Mutations in an antibody Fv modelled against an ASCH domain-containing protein

The target is an ASCH domain-containing protein from Eubacteriales, or possibly one domain of it: MDGLIIKKKWLDLIVNGKKTIEIRGSDTKKEGEKIYLLESGTHKIVATAVISATYPISCSDWSEEREEHCVDISYSDLKKRYKTPYAWVLSDVTPIKDIWYYKHPQGAVIWVKNVEVVNKN

The starting Fv, with heavy (HC) and light (LC) chains each numbered sequentially, is: VH: QVQLPESGPRLVKPSETLSLTCSVSGEWFSDPRNRWTWIRQHPGKGLEWIGNILLSGTAEYSPSLKTRLTISIDTSKNQFYLRLNSATAADTAVYYCARWVSIKDEQIPYRTWALVWGQGTTVTVSS VL: DIVMTQSPLSLPVTPGEPASISCRSSQSLVFYDSYSTLDWYLQKPGQSPQLLIYLASNRDSGVPDRFSGSGSGTYFTLKISRVEAEDVGVYYCMQTKRYHPTFGQGTKVEIK

Predicted complex (target, then binder):
């Protein structure tokens, strides 16, 4: 099962149920698939989720969906960062109750393929 | 072409559970992007989205039905199911199963989501 | 949810005459800053709904030229240039912007 690397700030909001839309610079082929949510920099496996939908996010979507994406910048600033920003909808977010760690492949920034669990508790 | 036959009891007594099955041809069922969807049409009224389910088991429900509604999926049988508890006369309708699918390619898609309908089955809720 | 509102709800027509149906959405249906994510369906008596128009203005395969769609953003129109007897039924607009559809109330077109 693949894992998505997310910074702790955003990952905490996702796990708390406040953030349901992750913002990325491209689409993904993993729509409909179950994934691990991986905390950036700590090698922790924090939760599982399903990417239940993806779509390019427009200026009006950005304004209307602020509560879901939780990102407090203008759409014009977003476009400076991403040529075509995408919404990845995260559903069925299930926290992992124990502390799990994964083996972080050298150079992985966004995705870890076939997450290897190396420590539990 | 996807075929989506609906099956289940056509007469349901008030307060009982309305239960329907949608069978899906196997070649389509394995795509995780498909949202296996229930839609209904009350007599003399329009179409109402009820809910959908992904292959993963992740389901979404219409807010008006959410408290009574369960949608489930069985990948070994290529079927997905509707269960609507505490049926009332207001639940009398034609029930459609459907495939709601994202259509994407390398270029800007000319069609983002498509709906492929089943044949529909009438369910009557009465004494 | 995106609310879809159709007008009129009932449309009696004489064969050979034009018909026009409007649809309004509670939110913009724009996709990729260019496409309007709105489909039109016809449900003939005793049948399931059949796609007529997708992305506001594109006819589905096999749909006669007398059907046309127009509009963008939040306001859309379906026109039938000359109504034929086979065109009777209920017409629905449906938004395709999100991962579940919502529908207009329907417009019943019938021959006078």
């Amino acid at each position: 099962m693949d894992g998505l690397i997310i910074k702790k700030k955003w990952l905490d909001l996702i796990v708390n149920g406040k953030k349901t839309i992750e913002i990325r610079g491209s689409d993904t082929k993993k729509e409909g698939e179950k994934i691990y949510l991986l905390e950036s920099g700590t090698h922790k496996i924090v939760a599982t989720a399903v990417i239940s939908a993806t779509y390019p996010i427009s200026c009006s979507d950005w304004s209307e969906e602020r509560e879901e994406h939780c990102v407090d910048i203008s759409y014009s600033d977003l476009k400076k960062r991403y040529k075509t920003p995408y919404a990845w909808v995260l559903s069925d977010v299930t926290p992992i109750k124990d502390i799990w760690y994964y083996k972080h492949p050298q150079g992985a920034v966004i995705w870890v393929k076939n997450v290897e669990v190396v420590n539990k508790n | 072409q996807v075929q989506l036959p609906e099956s289940g009891p056509r007469l349901v007594k008030p307060s009982e559970t309305l239960s329907l099955t949608c069978s899906v041809s196997g070649e389509w069922f394995s795509d995780p992007r498909n949202r296996w969807t229930w839609i209904r049409q009350h007599p003399g009224k329009g179409l109402e989205w009820i809910g959908n389910i992904l292959l993963s088991g992740t389901a979404e429900y219409s807010p008006s039905l959410k408290t009574r509604l369960t949608i489930s999926i069985d990948t070994s049988k290529n079927q997905f199911y509707l269960r609507l508890n505490s049926a009332t006369a207001a639940d009398t309708a034609v029930y459609y199963c459907a495939r709601w699918v994202s259509i994407k390619d390398e270029q800007i898609p000319y069609r983002t989501w498509a709906l492929v309908w089943g044949q529909g089955t009438t369910v009557t809720v009465s004494s | 949810d995106i609310v879809m509102t159709q007008s009129p709800l009932s449309l009696p027509v004489t064969p050979g005459e034009p018909a026009s149906i409007s649809c309004r959405s509670s939110q913009s249906l724009v996709f990729y800053d260019s496409y309007s994510t709105l489909d039109w369906y016809l449900q003939k008596p005793g049948q399931s709904p059949q796609l007529l128009i997708y992305l506001a203005s594109n006819r589905d395969s096999g749909v006669p030229d007398r059907f046309s769609g127009s509009g963008s953003g939040t306001y859309f129109t379906l026109k039938i240039s000359r109504v034929e007897a086979e065109d009777v039924g209920v017409y629905y607009c449906m938004q395709t912007k999100r991962y579940h559809p919502t529908f207009g109330q329907g417009t019943k077109v019938e021959i006078k």

All structures and effects on binding described here come from computational prediction, not laboratory measurement.

Trial 1 combines HC R35K, S56T and S102R, and is expected to give a weaker binder than the starting design. Originally, HC R35 hydrogen-bonds to the backbone of target S52, while the two serines only graze the target. The variant cannot be placed reliably, and no single mutation can be blamed.

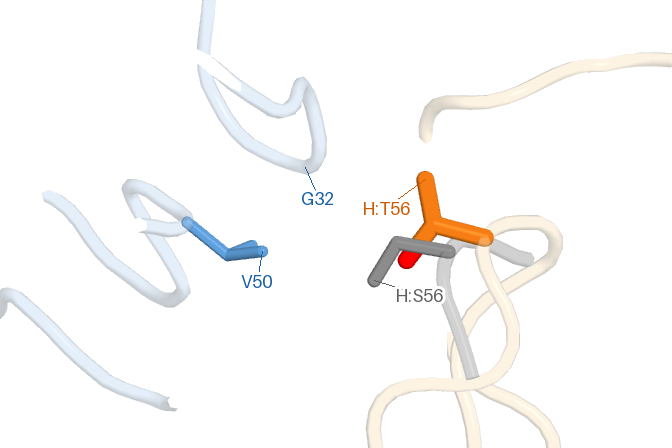
HC S56T overlaid on the earlier pose near target G32 and V50, with the old side chain gray, the new one orange and target residues blue. Each close-up shows one of several predicted models, with close polar atoms joined by dashes; the discussion ignores those that don't recur across predictions.

Trial 2 tests HC S56R, and a weaker binder is predicted. The CDR-H2 serine lies lightly against target G32 and V50. No dependable pose emerges with arginine, which may be too long and too charged for this spot.

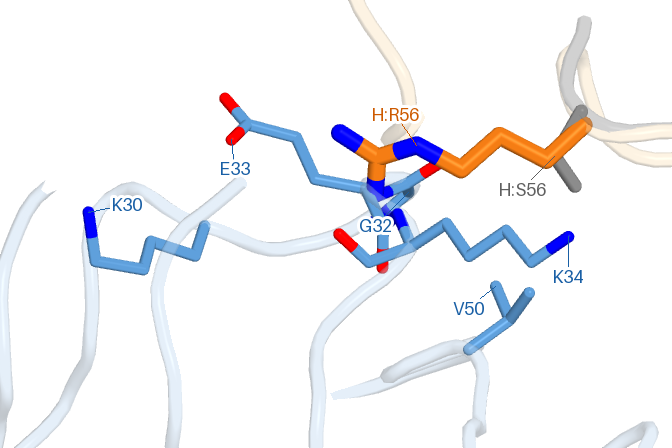
HC S56R overlaid on the earlier pose near target K30, G32, K34 and V50.

In trial 3, HC P32G is expected to weaken binding. The CDR-H1 proline rests against target G32, whereas the glycine variant has no clear docking position. Losing the ring probably removes contact surface and loosens the loop.

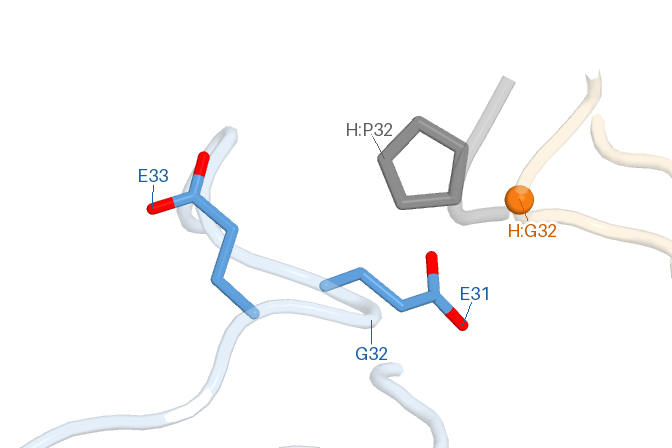
HC P32G beside target E31, G32 and E33.

Trial 4, LC K97Y, leaves predicted binding about the same. A salt bridge from CDR-L3 to target D61 becomes a hydrogen bond, and polar contacts form elsewhere, including from HC R35 to target E31. These may offset the lost charge pair. The starting design remains the current lead.

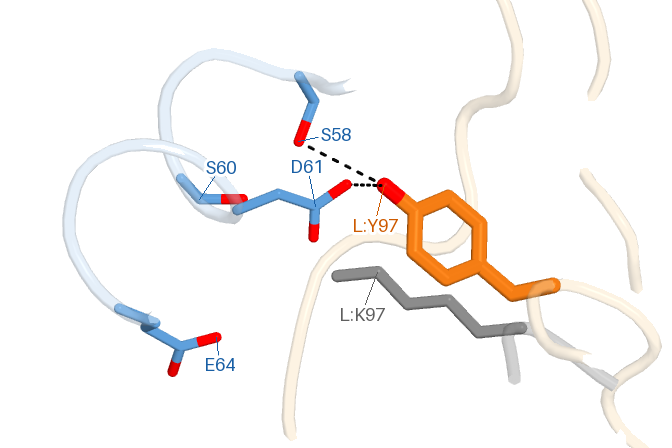
LC K97Y near target S58, D61 and E64.

Trial 5 makes HC S56T alone and is expected to yield a stronger binder. Where serine only brushed target V50, threonine packs against it, and HC P32 gains contact with target E33. The added methyl group plausibly suits the nonpolar valine without demanding much room. This variant becomes the current lead.

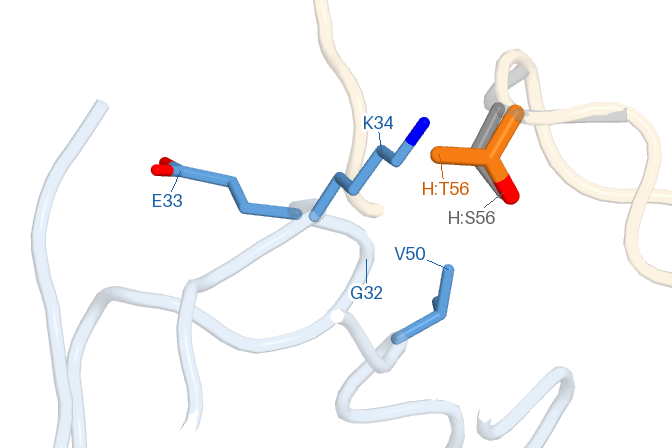
HC S56T beside target G32 and V50.

With HC R35W, HC W113N and LC K97S, trial 6 is expected to be a much weaker binder. In the current lead, these positions supply the hydrogen bond to the target S52 backbone, a glancing contact with target E31 and the salt bridge to target D61. The variant lacks a credible pose, so the individual effects are unresolved.

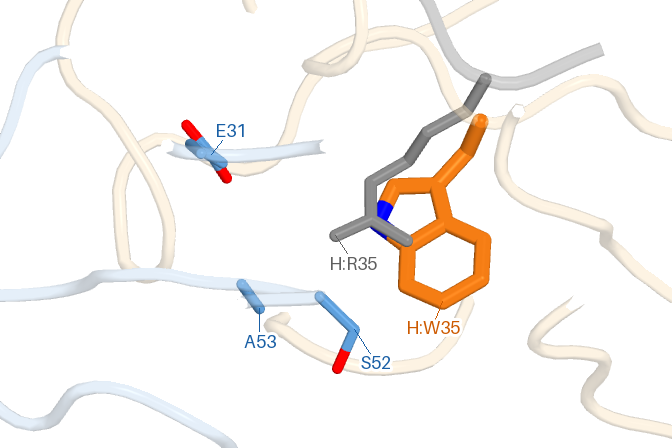
HC R35W overlaid on the earlier pose near target E31, S52 and A53.

Trial 7 introduces HC G57E, LC R98Y and LC Y99M, and predicted binding falls sharply. HC G57 has no lasting target contact, but LC Y99 lies against target A53, and LC R98 against target Y55 while pairing with target D61 and E65. The variant is not reliably docked. Removing positive charge and adding negative charge may both suit this acidic surface poorly.

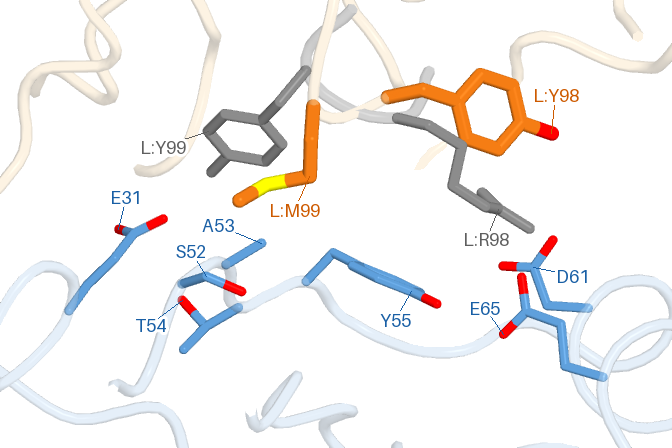
LC R98Y and Y99M overlaid on the earlier pose near target A53, Y55, D61 and E65.

HC P109L, in trial 8, is expected to produce a weaker binder. The CDR-H3 proline makes no persistent contact, and leucine only skims target T84 and Y86. Meanwhile, HC E106 moves against target D27. This meeting of negative charges may outweigh a new hydrogen bond from HC R111 to the target T54 backbone.

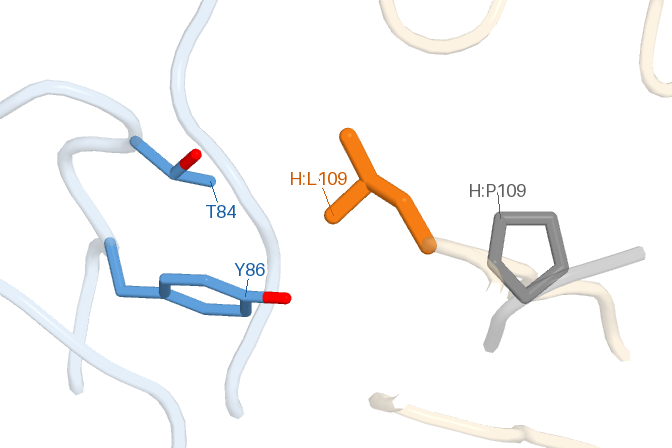
HC P109L near target T84 and Y86.

Trial 9 tests HC R33S, and a much stronger binder is expected. Both side chains make only marginal contact with target E31, so the explanation seems to lie elsewhere. HC P32 leaves target G32 and HC L54 meets it, while HC Y110 settles on target P56 and HC R111 hydrogen-bonds to target T54. The smaller residue may let neighbouring loops seat better. The current lead now carries HC S56T and R33S.

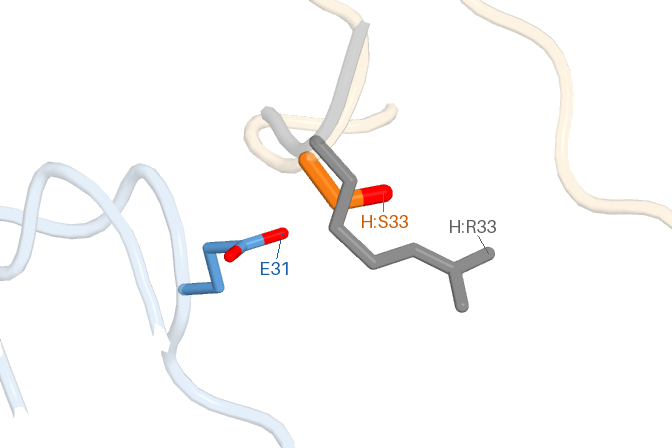
HC R33S beside target E31.

In trial 10, HC T58Y is predicted to make a far weaker binder. Threonine both touches and hydrogen-bonds to target D92. Tyrosine instead lies across target G32, V50 and S52, and the pose shifts, separating HC L54 from target G32 and S52 and HC P32 from target E33. Despite some new contacts, the ring appears too bulky for the existing fit.

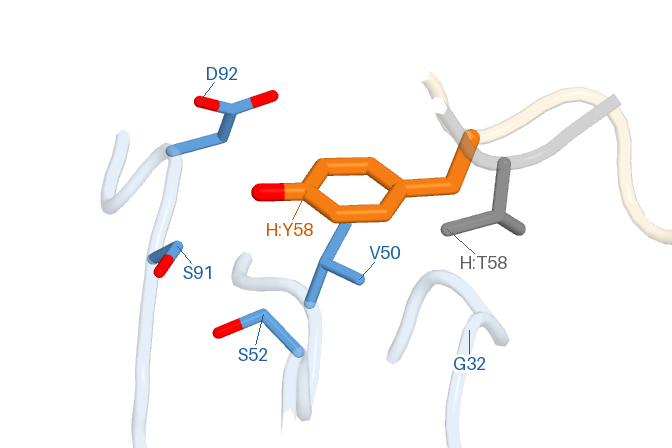
HC T58Y near target V50, S52 and D92, with the old binder overlaid on the new pose.

Trial 11 brings together HC S33Y, LC F31G and LC R98F, for a large expected loss of binding. No trustworthy pose is found. The mutations return bulk to HC 33, remove the ring resting on target P56, and forfeit the LC R98 salt bridges and its hydrogen bond to target Y55. Any of these could contribute.

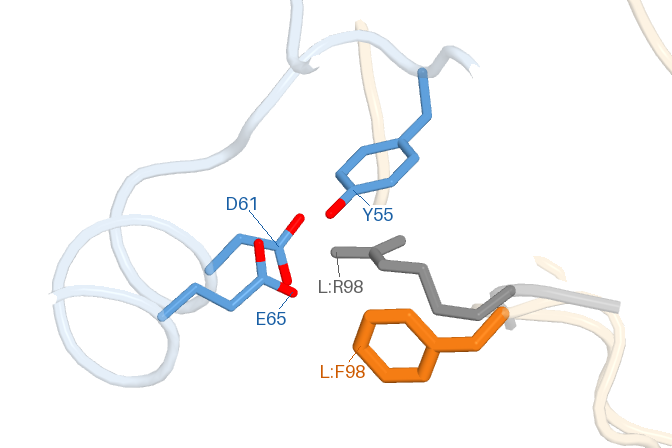
LC R98F overlaid on the earlier pose near target Y55, D61 and E65.

The trial 12 variant, HC T56L with HC R111N and LC R98F, is also expected to be a much weaker binder. In the current lead, HC T56 meets target V50, and HC R111 pairs with target D27 and E31 and hydrogen-bonds to target T54. The variant's placement is uncertain. Losing arginines at both acidic patches is a plausible cause, although the leucine may also matter.

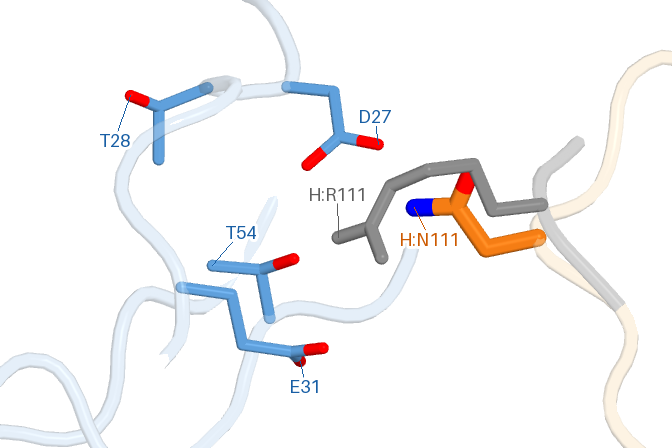
HC R111N overlaid on the earlier pose near target D27, E31 and T54.

Trial 13, LC Y32T, is expected to bind about as well as the current lead. The CDR-L1 tyrosine covers target P56, T84 and P85 and hydrogen-bonds to target K79 and the K83 backbone. Threonine retains only the P56 contact, while LC Y99 gains packing against target E31. The contacts do not readily explain this tolerance, and the mutation is not kept.

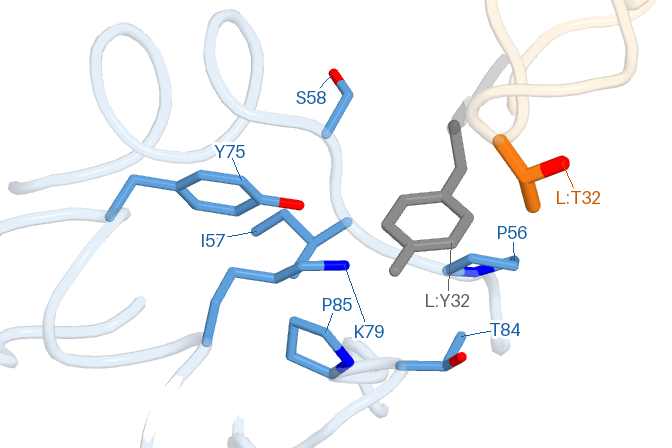
LC Y32T near target P56, K79, T84 and P85.

Trial 14 combines HC S102R, LC F31W and LC Y99R, and a stronger binder is expected. At LC 99, a hydrogen bond to target E31 becomes a salt bridge. At LC 31, a larger ring keeps the contact with target P56, while HC 102 has no stable contact before or after. Better charge pairing and broader packing may both help, but neither is isolated. All three mutations enter the current lead.

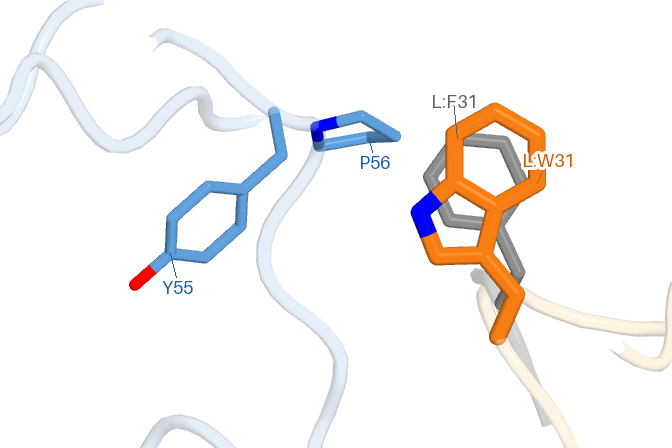
LC F31W beside target Y55 and P56.

In trial 15, HC A114G is expected to give a far weaker binder. Neither residue holds a contact with the target, yet HC R111 loses its packing on target E31 and its hydrogen bond to target T54. New contacts, including a salt bridge from HC R102 to target E31, apparently fail to compensate. Glycine may loosen the base of CDR-H3.

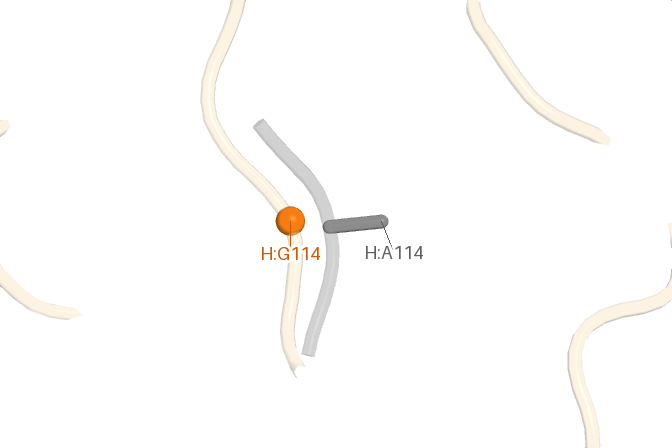
HC A114G, with no target residue close enough to be drawn.

The best design overall comes from trial 14 and carries HC R33S, S56T and S102R with LC F31W and Y99R. It is confidently placed and expected to be a much stronger binder than the starting Fv: VH: QVQLPESGPRLVKPSETLSLTCSVSGEWFSDPSNRWTWIRQHPGKGLEWIGNILLTGTAEYSPSLKTRLTISIDTSKNQFYLRLNSATAADTAVYYCARWVRIKDEQIPYRTWALVWGQGTTVTVSS VL: DIVMTQSPLSLPVTPGEPASISCRSSQSLVWYDSYSTLDWYLQKPGQSPQLLIYLASNRDSGVPDRFSGSGSGTYFTLKISRVEAEDVGVYYCMQTKRRHPTFGQGTKVEIK

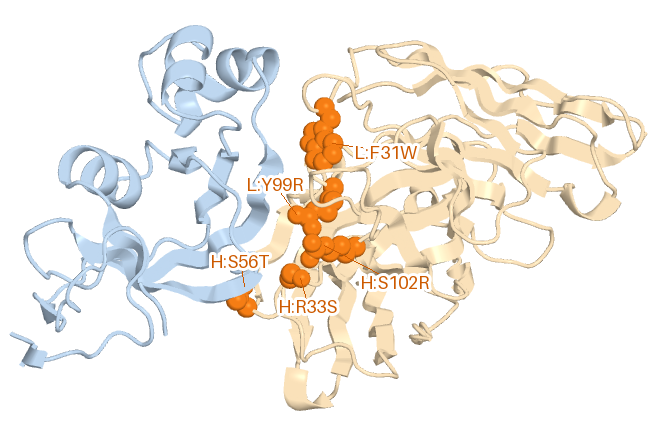
The final complex, with the target pale blue, the binder pale orange and side chains that differ from the start as orange spheres.

The predictions favor positive side chains facing the target's acidic patches: HC R111 at target D27 and E31, LC R99 at target E31, LC K97 at target D61 and E64, and LC R98 at target E65. Of these positions, only LC 97 is tested alone, and it tolerates tyrosine. Aromatic rings at HC 110 and LC 31 cover target P56, whereas the ring at LC 32 appears dispensable. Compact threonines at HC 56 and 58 suit target V50 and D92, with HC L54 and R35 engaging target S52 between them, and a small serine is preferred at HC 33.

The models disfavor arginine at HC 56, tyrosine at HC 58 and combinations that replace the interface arginines. They also favor keeping HC P32, P109 and A114, which probably help shape their loops even where they do not touch the target.